# Side-chain swaps in a nanobody against XisI

The starting design was a 121-residue nanobody (VHH) directed at XisI from Cyanophyceae. All structures and outcomes below were computed rather than measured.

Target sequence: MERLEYYRECIQKLLMEYSQGKTIDGEIDIEIIFDTQRDRYLLVNLGWNEHRRIYNCILHLEIKNGQIWIQRNQTDIKIAEKLVEIGIPKQDIILGLQPVYVREDTGFGVA

Starting nanobody: QVQLVESGGGLVQAGGSLRLSCAASGYTSSTLLYGWFRQAPGKEREGVAAMPDSSGATLYADSVKGRFTISRDKGKNTVYLQMDSLKPEDTATYYCAALTLGPGISLNYQWGQGTQVTVSS

This is the structural model for those sequences.
Amino acid sequence: MERLEYYRECIQKLLMEYSQGKTIDGEIDIEIIFDTQRDRYLLVNLGWNEHRRIYNCILHLEIKNGQIWIQRNQTDIKIAEKLVEIGIPKQDIILGLQPVYVREDTGFGVA
Amino acid sequence: QVQLVESGGGLVQAGGSLRLSCAASGYTSSTLLYGWFRQAPGKEREGVAAMPDSSGATLYADSVKGRFTISRDKGKNTVYLQMDSLKPEDTATYYCAALTLGPGISLNYQWGQGTQVTVSS
Repeated sequence: MERLEYYRECIQKLLMEYSQGKTIDGEIDIEIIFDTQRDRYLLVNLGWNEHRRIYNCILHLEIKNGQIWIQRNQTDIKIAEKLVEIGIPKQDIILGLQPVYVREDTGFGVA
Repeated sequence: QVQLVESGGGLVQAGGSLRLSCAASGYTSSTLLYGWFRQAPGKEREGVAAMPDSSGATLYADSVKGRFTISRDKGKNTVYLQMDSLKPEDTATYYCAALTLGPGISLNYQWGQGTQVTVSS
């Protein structure tokens, strides 16, 4: 219970900090989508580049069964390593963007 | 930046209790969490307990769960570590820490000077 609330707070603060470090380029924004009931945390680029629609999920974290899943990371930030630096055990961090057999060699959780 | 001063260490018999205090001063708006770490001679510094700058959440090392309690008095800007049922294995220098979050998701620890806790059998 308290561990889960700590994970939620860490995820939200990290993603908020990332979004603040990205200045608006005029027509493209970072949309912040936090669902704390289902533990889904997304950052999405959306907007227009002249005539092209921009819609891209750049970060997707979620909590499932007490573990933090990294489902998508299109940034240069090593999110899993940042979570470890905050004190989250490696076994509670799942590299969901990798197939299970790859996860066994990472030192993070397998689920 | 944040300045941290620990107090409350000392010599105690196994089974006893101590309460460590950490007075924080300076800028805290970028603080992500406060925590307690310890380092025994010949060992690496290890995390003991942590809590975010906002209230309610706590994290403990498995070796201290049920025996140690981290808390904070926001009005006094003070973080506490209540240590109960102390064991000789808890003997270490205890450090208060503040983790700050900066641009590019940079993480920076600010450390106190440390306070010695010695648990005799």

With each chain numbered sequentially, the nanobody sat mainly on the target's helices. CDR2 lay along target E2 to E9, while CDR1 reached target Y6, K13 and I86. CDR3 covered target L14, E17, Y18, I77, K82, E85 and I86. Each round's swaps were made in the nanobody and compared with the working design, the best so far, and were kept only if they ranked better.

## Round 1: L32->E/I105->K

L32 had rested against target K13 and I86. I105 had nestled among target L14, Y18, I77 and K82, hydrogen-bonding to K82 through its backbone. Predicted binding was weaker, and no reliable pose emerged. Charges were probably costly at these largely nonpolar contacts.

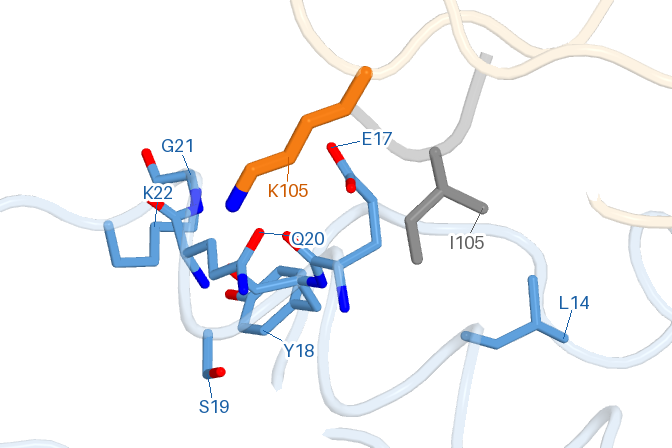
I105->K overlaid on the earlier pose near target L14, E17 and Y18, with the old side chain gray, the new one orange and target residues blue. Here and below, any dashes link polar atoms that lie close in one sampled model; some don't hold up in repeat predictions, and the text doesn't count them.

## Round 2: P103->R/I105->F

P103 had only grazed target E17, whereas I105 occupied the patch around target L14 and Y18. The calculation disfavored the pair and left its placement uncertain. Phenylalanine may have been too bulky, or removing proline may have loosened the loop.

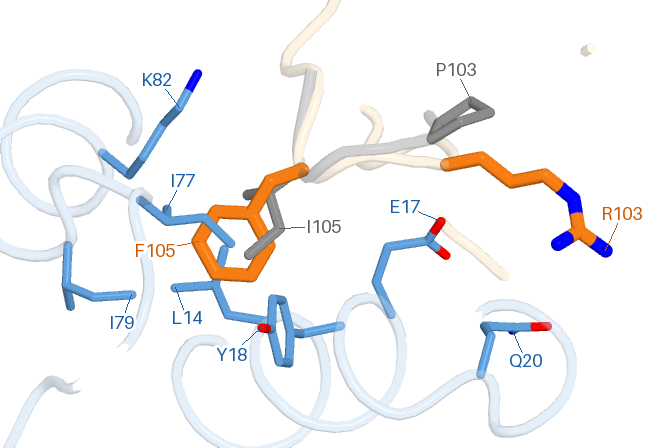
I105->F and P103->R with target L14, E17, Y18 and K82.

## Round 3: P52->H/L101->F

P52 had contacted target Y6 and E9, and L101 target L14 and E17. The variant ranked worse, with no dependable binding mode. Either aromatic ring may have fitted poorly against the helix.

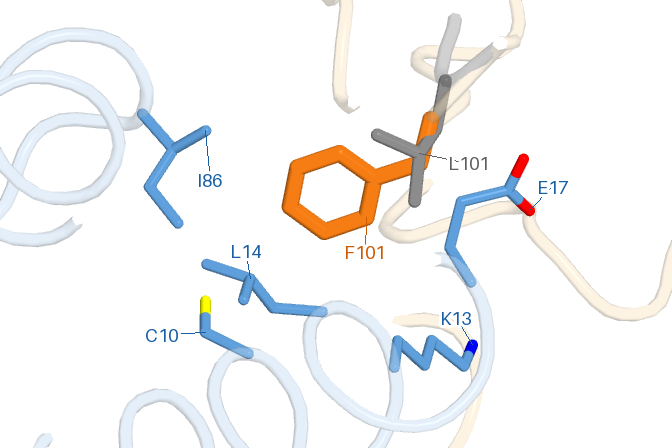
L101->F beside target K13, L14 and E17.

## Round 4: G102->H/I105->P

G102 had brushed target E17, and I105 supplied both packing and the backbone bond to target K82. Predicted affinity fell, and the pose was unresolved. Losing a flexible glycine while adding a rigid proline, which lacks an amide hydrogen, could have distorted CDR3.

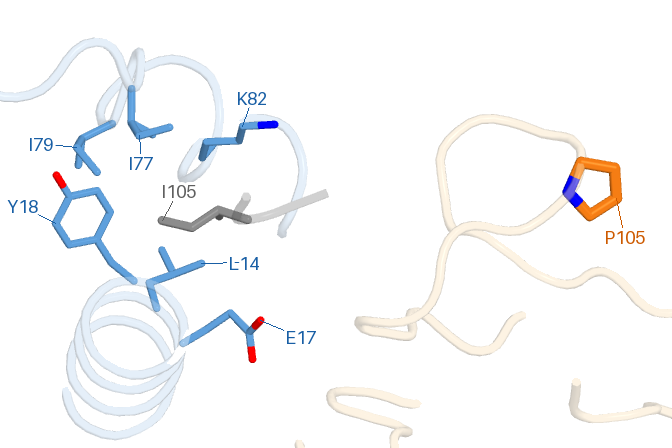
I105->P superimposed on the earlier pose among target L14, Y18, I77 and K82.

## Round 5: L33->N/T58->Q

L33 had leaned on target Y6, and T58 had hydrogen-bonded to target E2. These swaps were predicted to diminish binding and gave no trustworthy complex. Polar asparagine was plausibly a poorer partner for the tyrosine ring, though glutamine may have contributed.

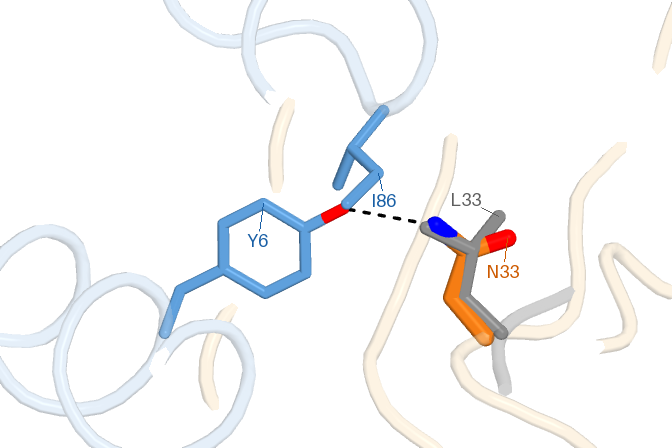
L33->N near target Y6 and I86.

## Round 6: L107->Q/Y109->G

L107 had lain against target K82 and E85, while Y109 hydrogen-bonded to the backbone of that glutamate. The variant ranked worse and could not be placed with confidence. Glycine removed the tyrosine side chain and glutamine added polarity, which may have weakened the hold on this helix.

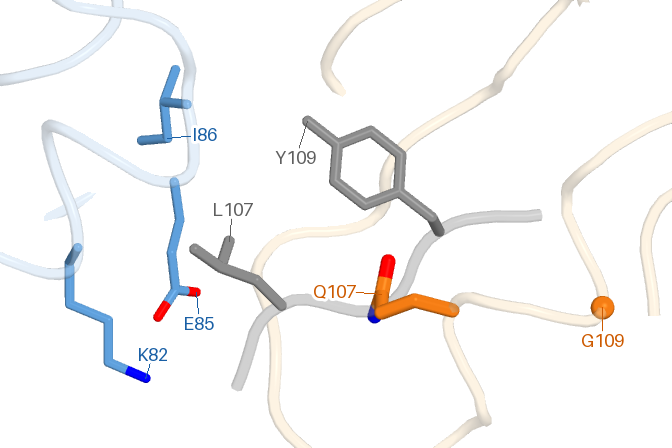
L107->Q and Y109->G laid over the earlier pose with target K82, E85 and I86.

## Round 7: A57->H/L107->E

A57 had sat against target E5 and Y6, and L107 against target K82 and E85. Predicted binding weakened, leaving the orientation in doubt. Histidine may have crowded the helix, and target E85 could have repelled the new glutamate.

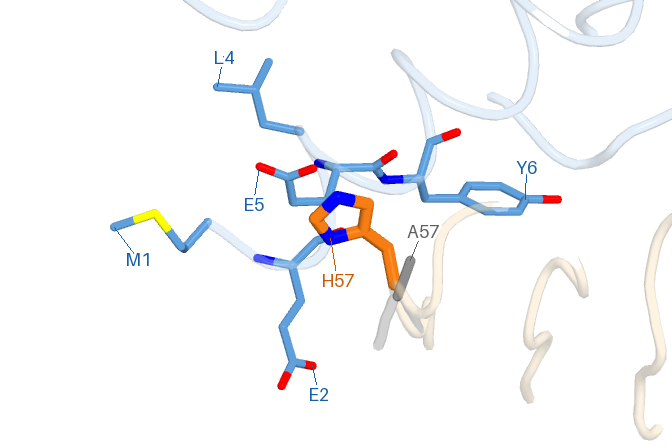
A57->H overlaid on the earlier pose near target E2, E5 and Y6.

## Round 8: L32->I/G104->S/Y109->F

L32 had met target K13 and I86, G104 had skimmed target I77, and Y109 had bonded to the backbone of target E85. Although conservative, the set was disfavored by the calculation and yielded no convincing pose. Loss of the tyrosine hydroxyl was one possible cause, altered loop geometry another.

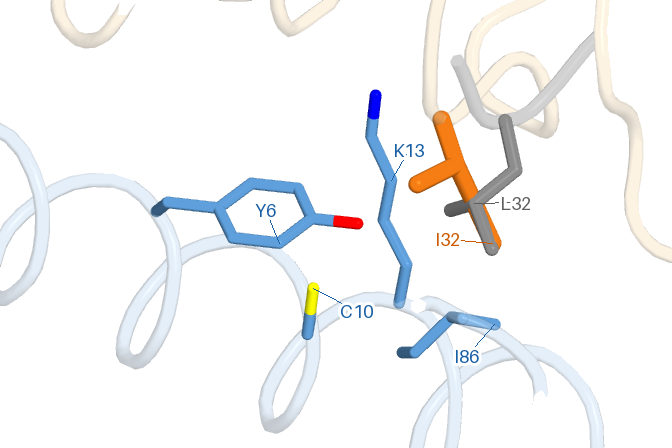
L32->I with target C10, K13 and I86.

## Round 9: D53->L/L59->F

D53 had been in marginal contact with target E9 and K13, while L59 packed against target R3 and Y6. Predicted affinity dropped, and no settled arrangement was found. A rigid ring may have matched this surface less well than leucine.

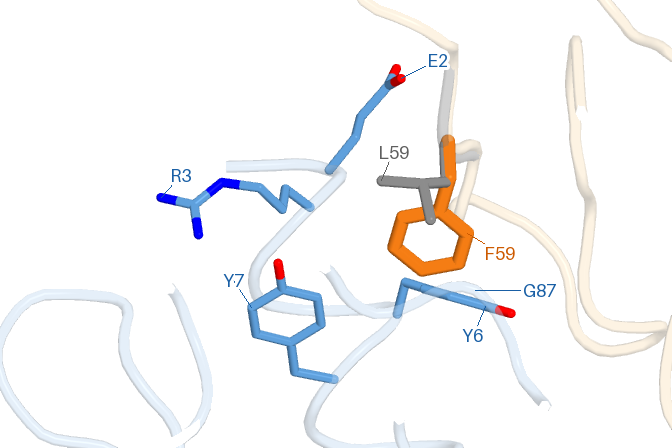
L59->F superimposed on the earlier pose beside target R3, Y6 and Y7.

## Round 10: L33->G/A57->K

Both L33 and A57 had touched target Y6, with A57 also reaching target E5. The pair ranked worse, and its docking was unreliable. Any attraction between lysine and the nearby target glutamates apparently did not offset the changed packing around the tyrosine.

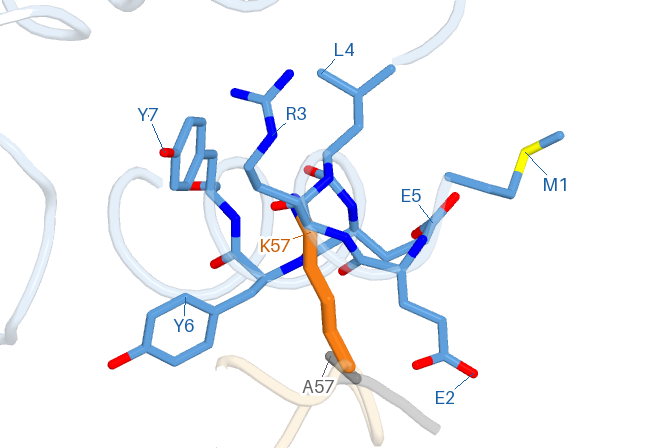
A57->K laid over the earlier pose near target E2, E5 and Y6.

## Round 11: L33->F/L59->S/Y109->F

L33 and L59 had shared target Y6, and Y109 had held the backbone of target E85. The combination was predicted to diminish binding, with no credible pose. It may have disturbed both ends of the interface, by reshaping the cover over target Y6 and removing the binder's tyrosine hydroxyl.

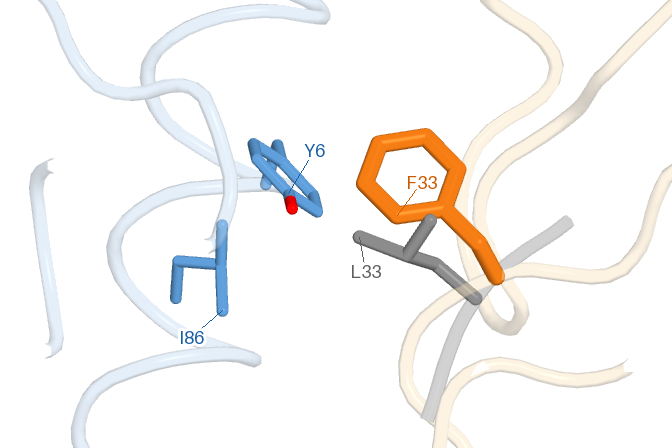
L33->F next to target Y6 and I86.

## Round 12: P52->K/L59->P

P52 had bordered target Y6 and E9, and L59 target R3 and Y6. The calculation disfavored this variant and did not resolve its position. Proline could have disrupted the strand at 59, while lysine brought charge to a packing site.

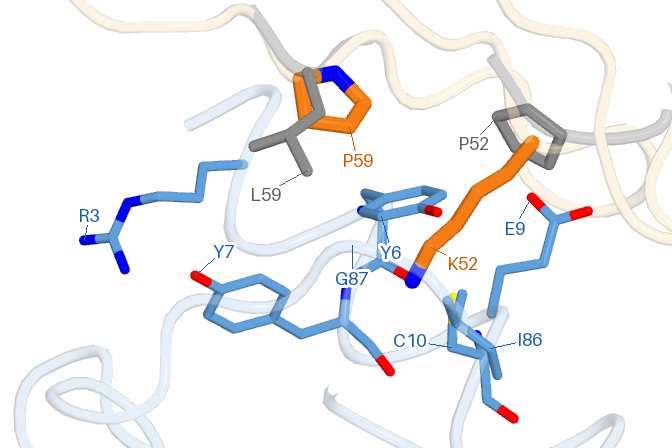
P52->K and L59->P overlaid on the earlier pose with target R3, Y6 and E9.

## Round 13: L59->Y/I105->S/Y109->V

L59 had contacted target R3 and Y6, I105 the patch around target Y18, and Y109 the backbone of target E85. Predicted binding was weaker, and the geometry remained uncertain. Serine offered little nonpolar surface and valine no side-chain hydrogen bond, so several losses may have combined.

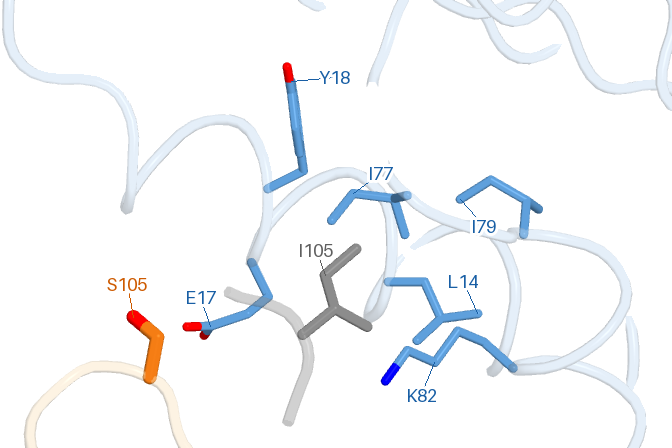
I105->S superimposed on the earlier pose among target L14, Y18 and I77.

## Round 14: D53->Q/L59->V/I105->V

D53 had lightly touched target E9 and K13, L59 had covered target R3 and Y6, and I105 had filled the patch between target L14 and K82. The variant ranked worse and lacked a dependable pose. Shorter side chains may have reduced packing, but the responsible swap could not be identified.

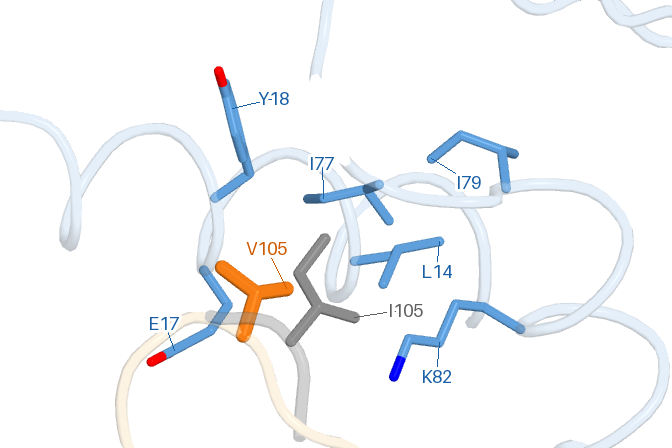
I105->V with target L14, Y18, I77 and K82.

## Round 15: L33->V/I105->V

L33 had rested on target Y6, and I105 on target L14, Y18, I77 and K82. Predicted affinity rose sharply, and this variant became the working design.

V33 still met target Y6. V105 kept target Y18, I77 and K82, including the backbone bond, and exchanged target L14 for E17. Binder A50 gained contact with target Y6 and binder L59 with target G87, while binder P52 lost target E9. The smaller, still hydrophobic side chains may have let the nanobody seat more closely. Neither swap was tested alone, but I105->V had also appeared in round 14, so its effect or that of its partners there must have shaped the contrast.

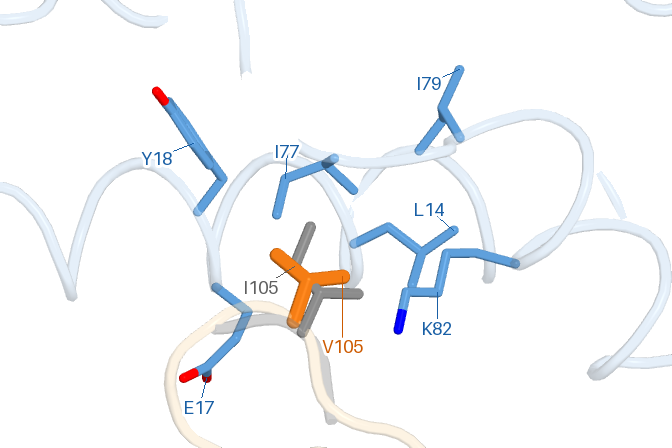
I105->V among target E17, Y18, I77 and K82.

## Round 16: S55->D/G102->D

In the working design, S55 hydrogen-bonded to target E9, and G102 lay at the edge of target E17. Predicted binding was far weaker, with no reliable placement. Each aspartate would have faced a target glutamate, making repulsion a likely explanation.

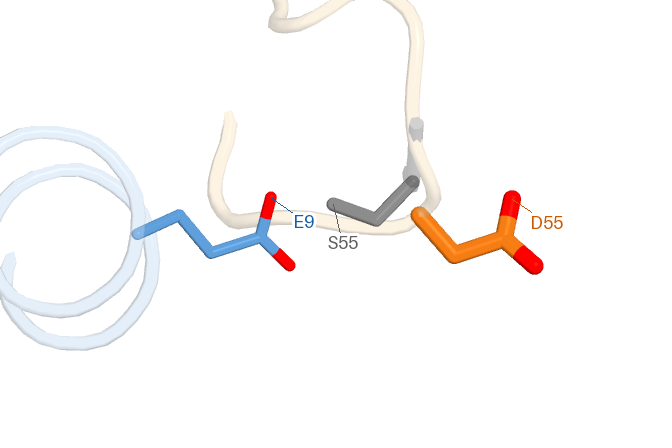
S55->D laid over the earlier pose beside target E9.

## Round 17: T31->I/P52->L/S106->R

T31 had made no persistent target contact, P52 had packed against target Y6, and S106 had just reached target K82. The calculation favored the set, which was carried forward as the working design.

L52 contacted both target Y6 and E9, while I31 still had no lasting contact and R106 remained peripheral. Binder S54 lost a hydrogen bond to target K13, and binder L59 lost target G87. Leucine may have covered the helix better than proline, without the polarity of histidine or lysine, although its effect was not isolated.

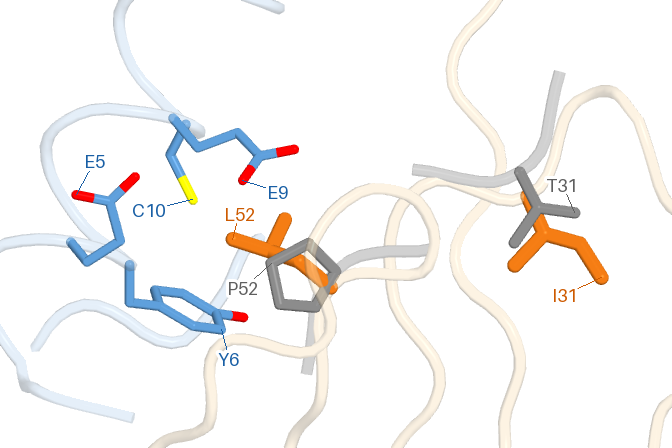
P52->L and T31->I with target E5, Y6, E9 and C10.

## Round 18: G104->I/L107->F

G104 had glanced off target E17 and I77, while L107 now packed against target K82, E85 and I86. The pair ranked worse and was not kept.

F107 added target L14, binder L52 gained target C10, and I104 stayed marginal. However, binder L32 lost target I86 and binder V105 lost target I77. The extra bulk may have displaced neighboring side chains, so a wider reach did not mean a better fit.

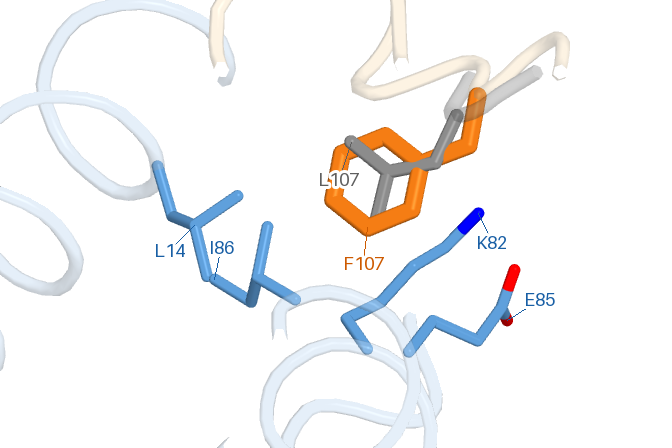
L107->F with target L14, K82, E85 and I86.

## Round 19: S55->V/L59->Y

S55 had hydrogen-bonded to target E9, and L59 had spanned target R3, Y6 and Y7. Predicted affinity fell steeply, and no convincing pose remained. Valine could not replace the serine hydroxyl, and tyrosine may have crowded the helix.

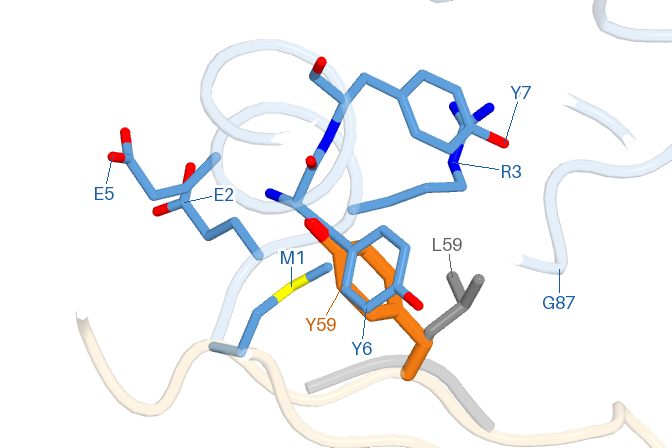
L59->Y overlaid on the earlier pose near target R3, Y6 and Y7.

## Final design

The best design came from round 17 and carried T31->I/L33->V/P52->L/I105->V/S106->R. It ranked far better than the start, with a confidently predicted interface.

Final nanobody: QVQLVESGGGLVQAGGSLRLSCAASGYTSSILVYGWFRQAPGKEREGVAAMLDSSGATLYADSVKGRFTISRDKGKNTVYLQMDSLKPEDTATYYCAALTLGPGVRLNYQWGQGTQVTVSS

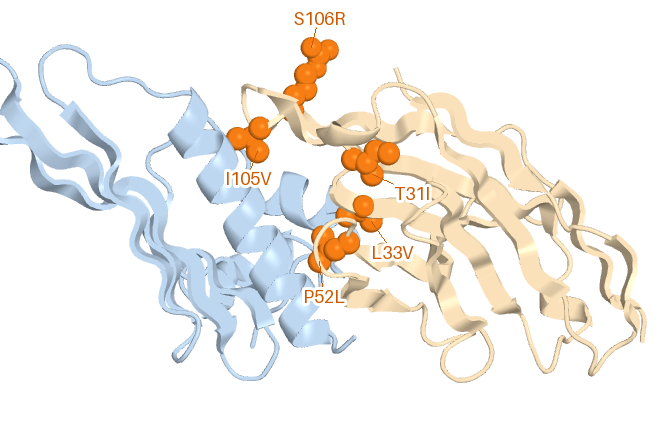
The final complex, with the target pale blue, the binder pale orange and side chains that differ from the start as orange spheres.

## What the predictions favor on XisI

Because swaps were always combined, these preferences were inferred rather than isolated. Around target Y6, the predictions favored aliphatic side chains: alanine at binder 50 and 57, leucine at 52 and 59, and valine nearby at 33. Every variant replacing binder L59 ranked worse. Target E9 was best served by small hydrogen-bond donors, the serines at binder 54 and 55.

The patch formed by target L14, E17, Y18, I77 and K82 suited a compact hydrophobic residue at binder 105, valine in the best design, with its backbone bond to target K82 intact. Leucines at binder 32, 99, 101 and 107 covered target I86 and the neighboring lysines and glutamates, probably using their nonpolar stems. Binder Y109 secured the backbone of target E85, and every variant lacking it ranked worse.

The predictions argued against acidic residues facing target E9, E17 or E85, polar or charged residues at the packing sites, aromatic replacements for the contacting aliphatic residues, and proline at binder 59 or 105.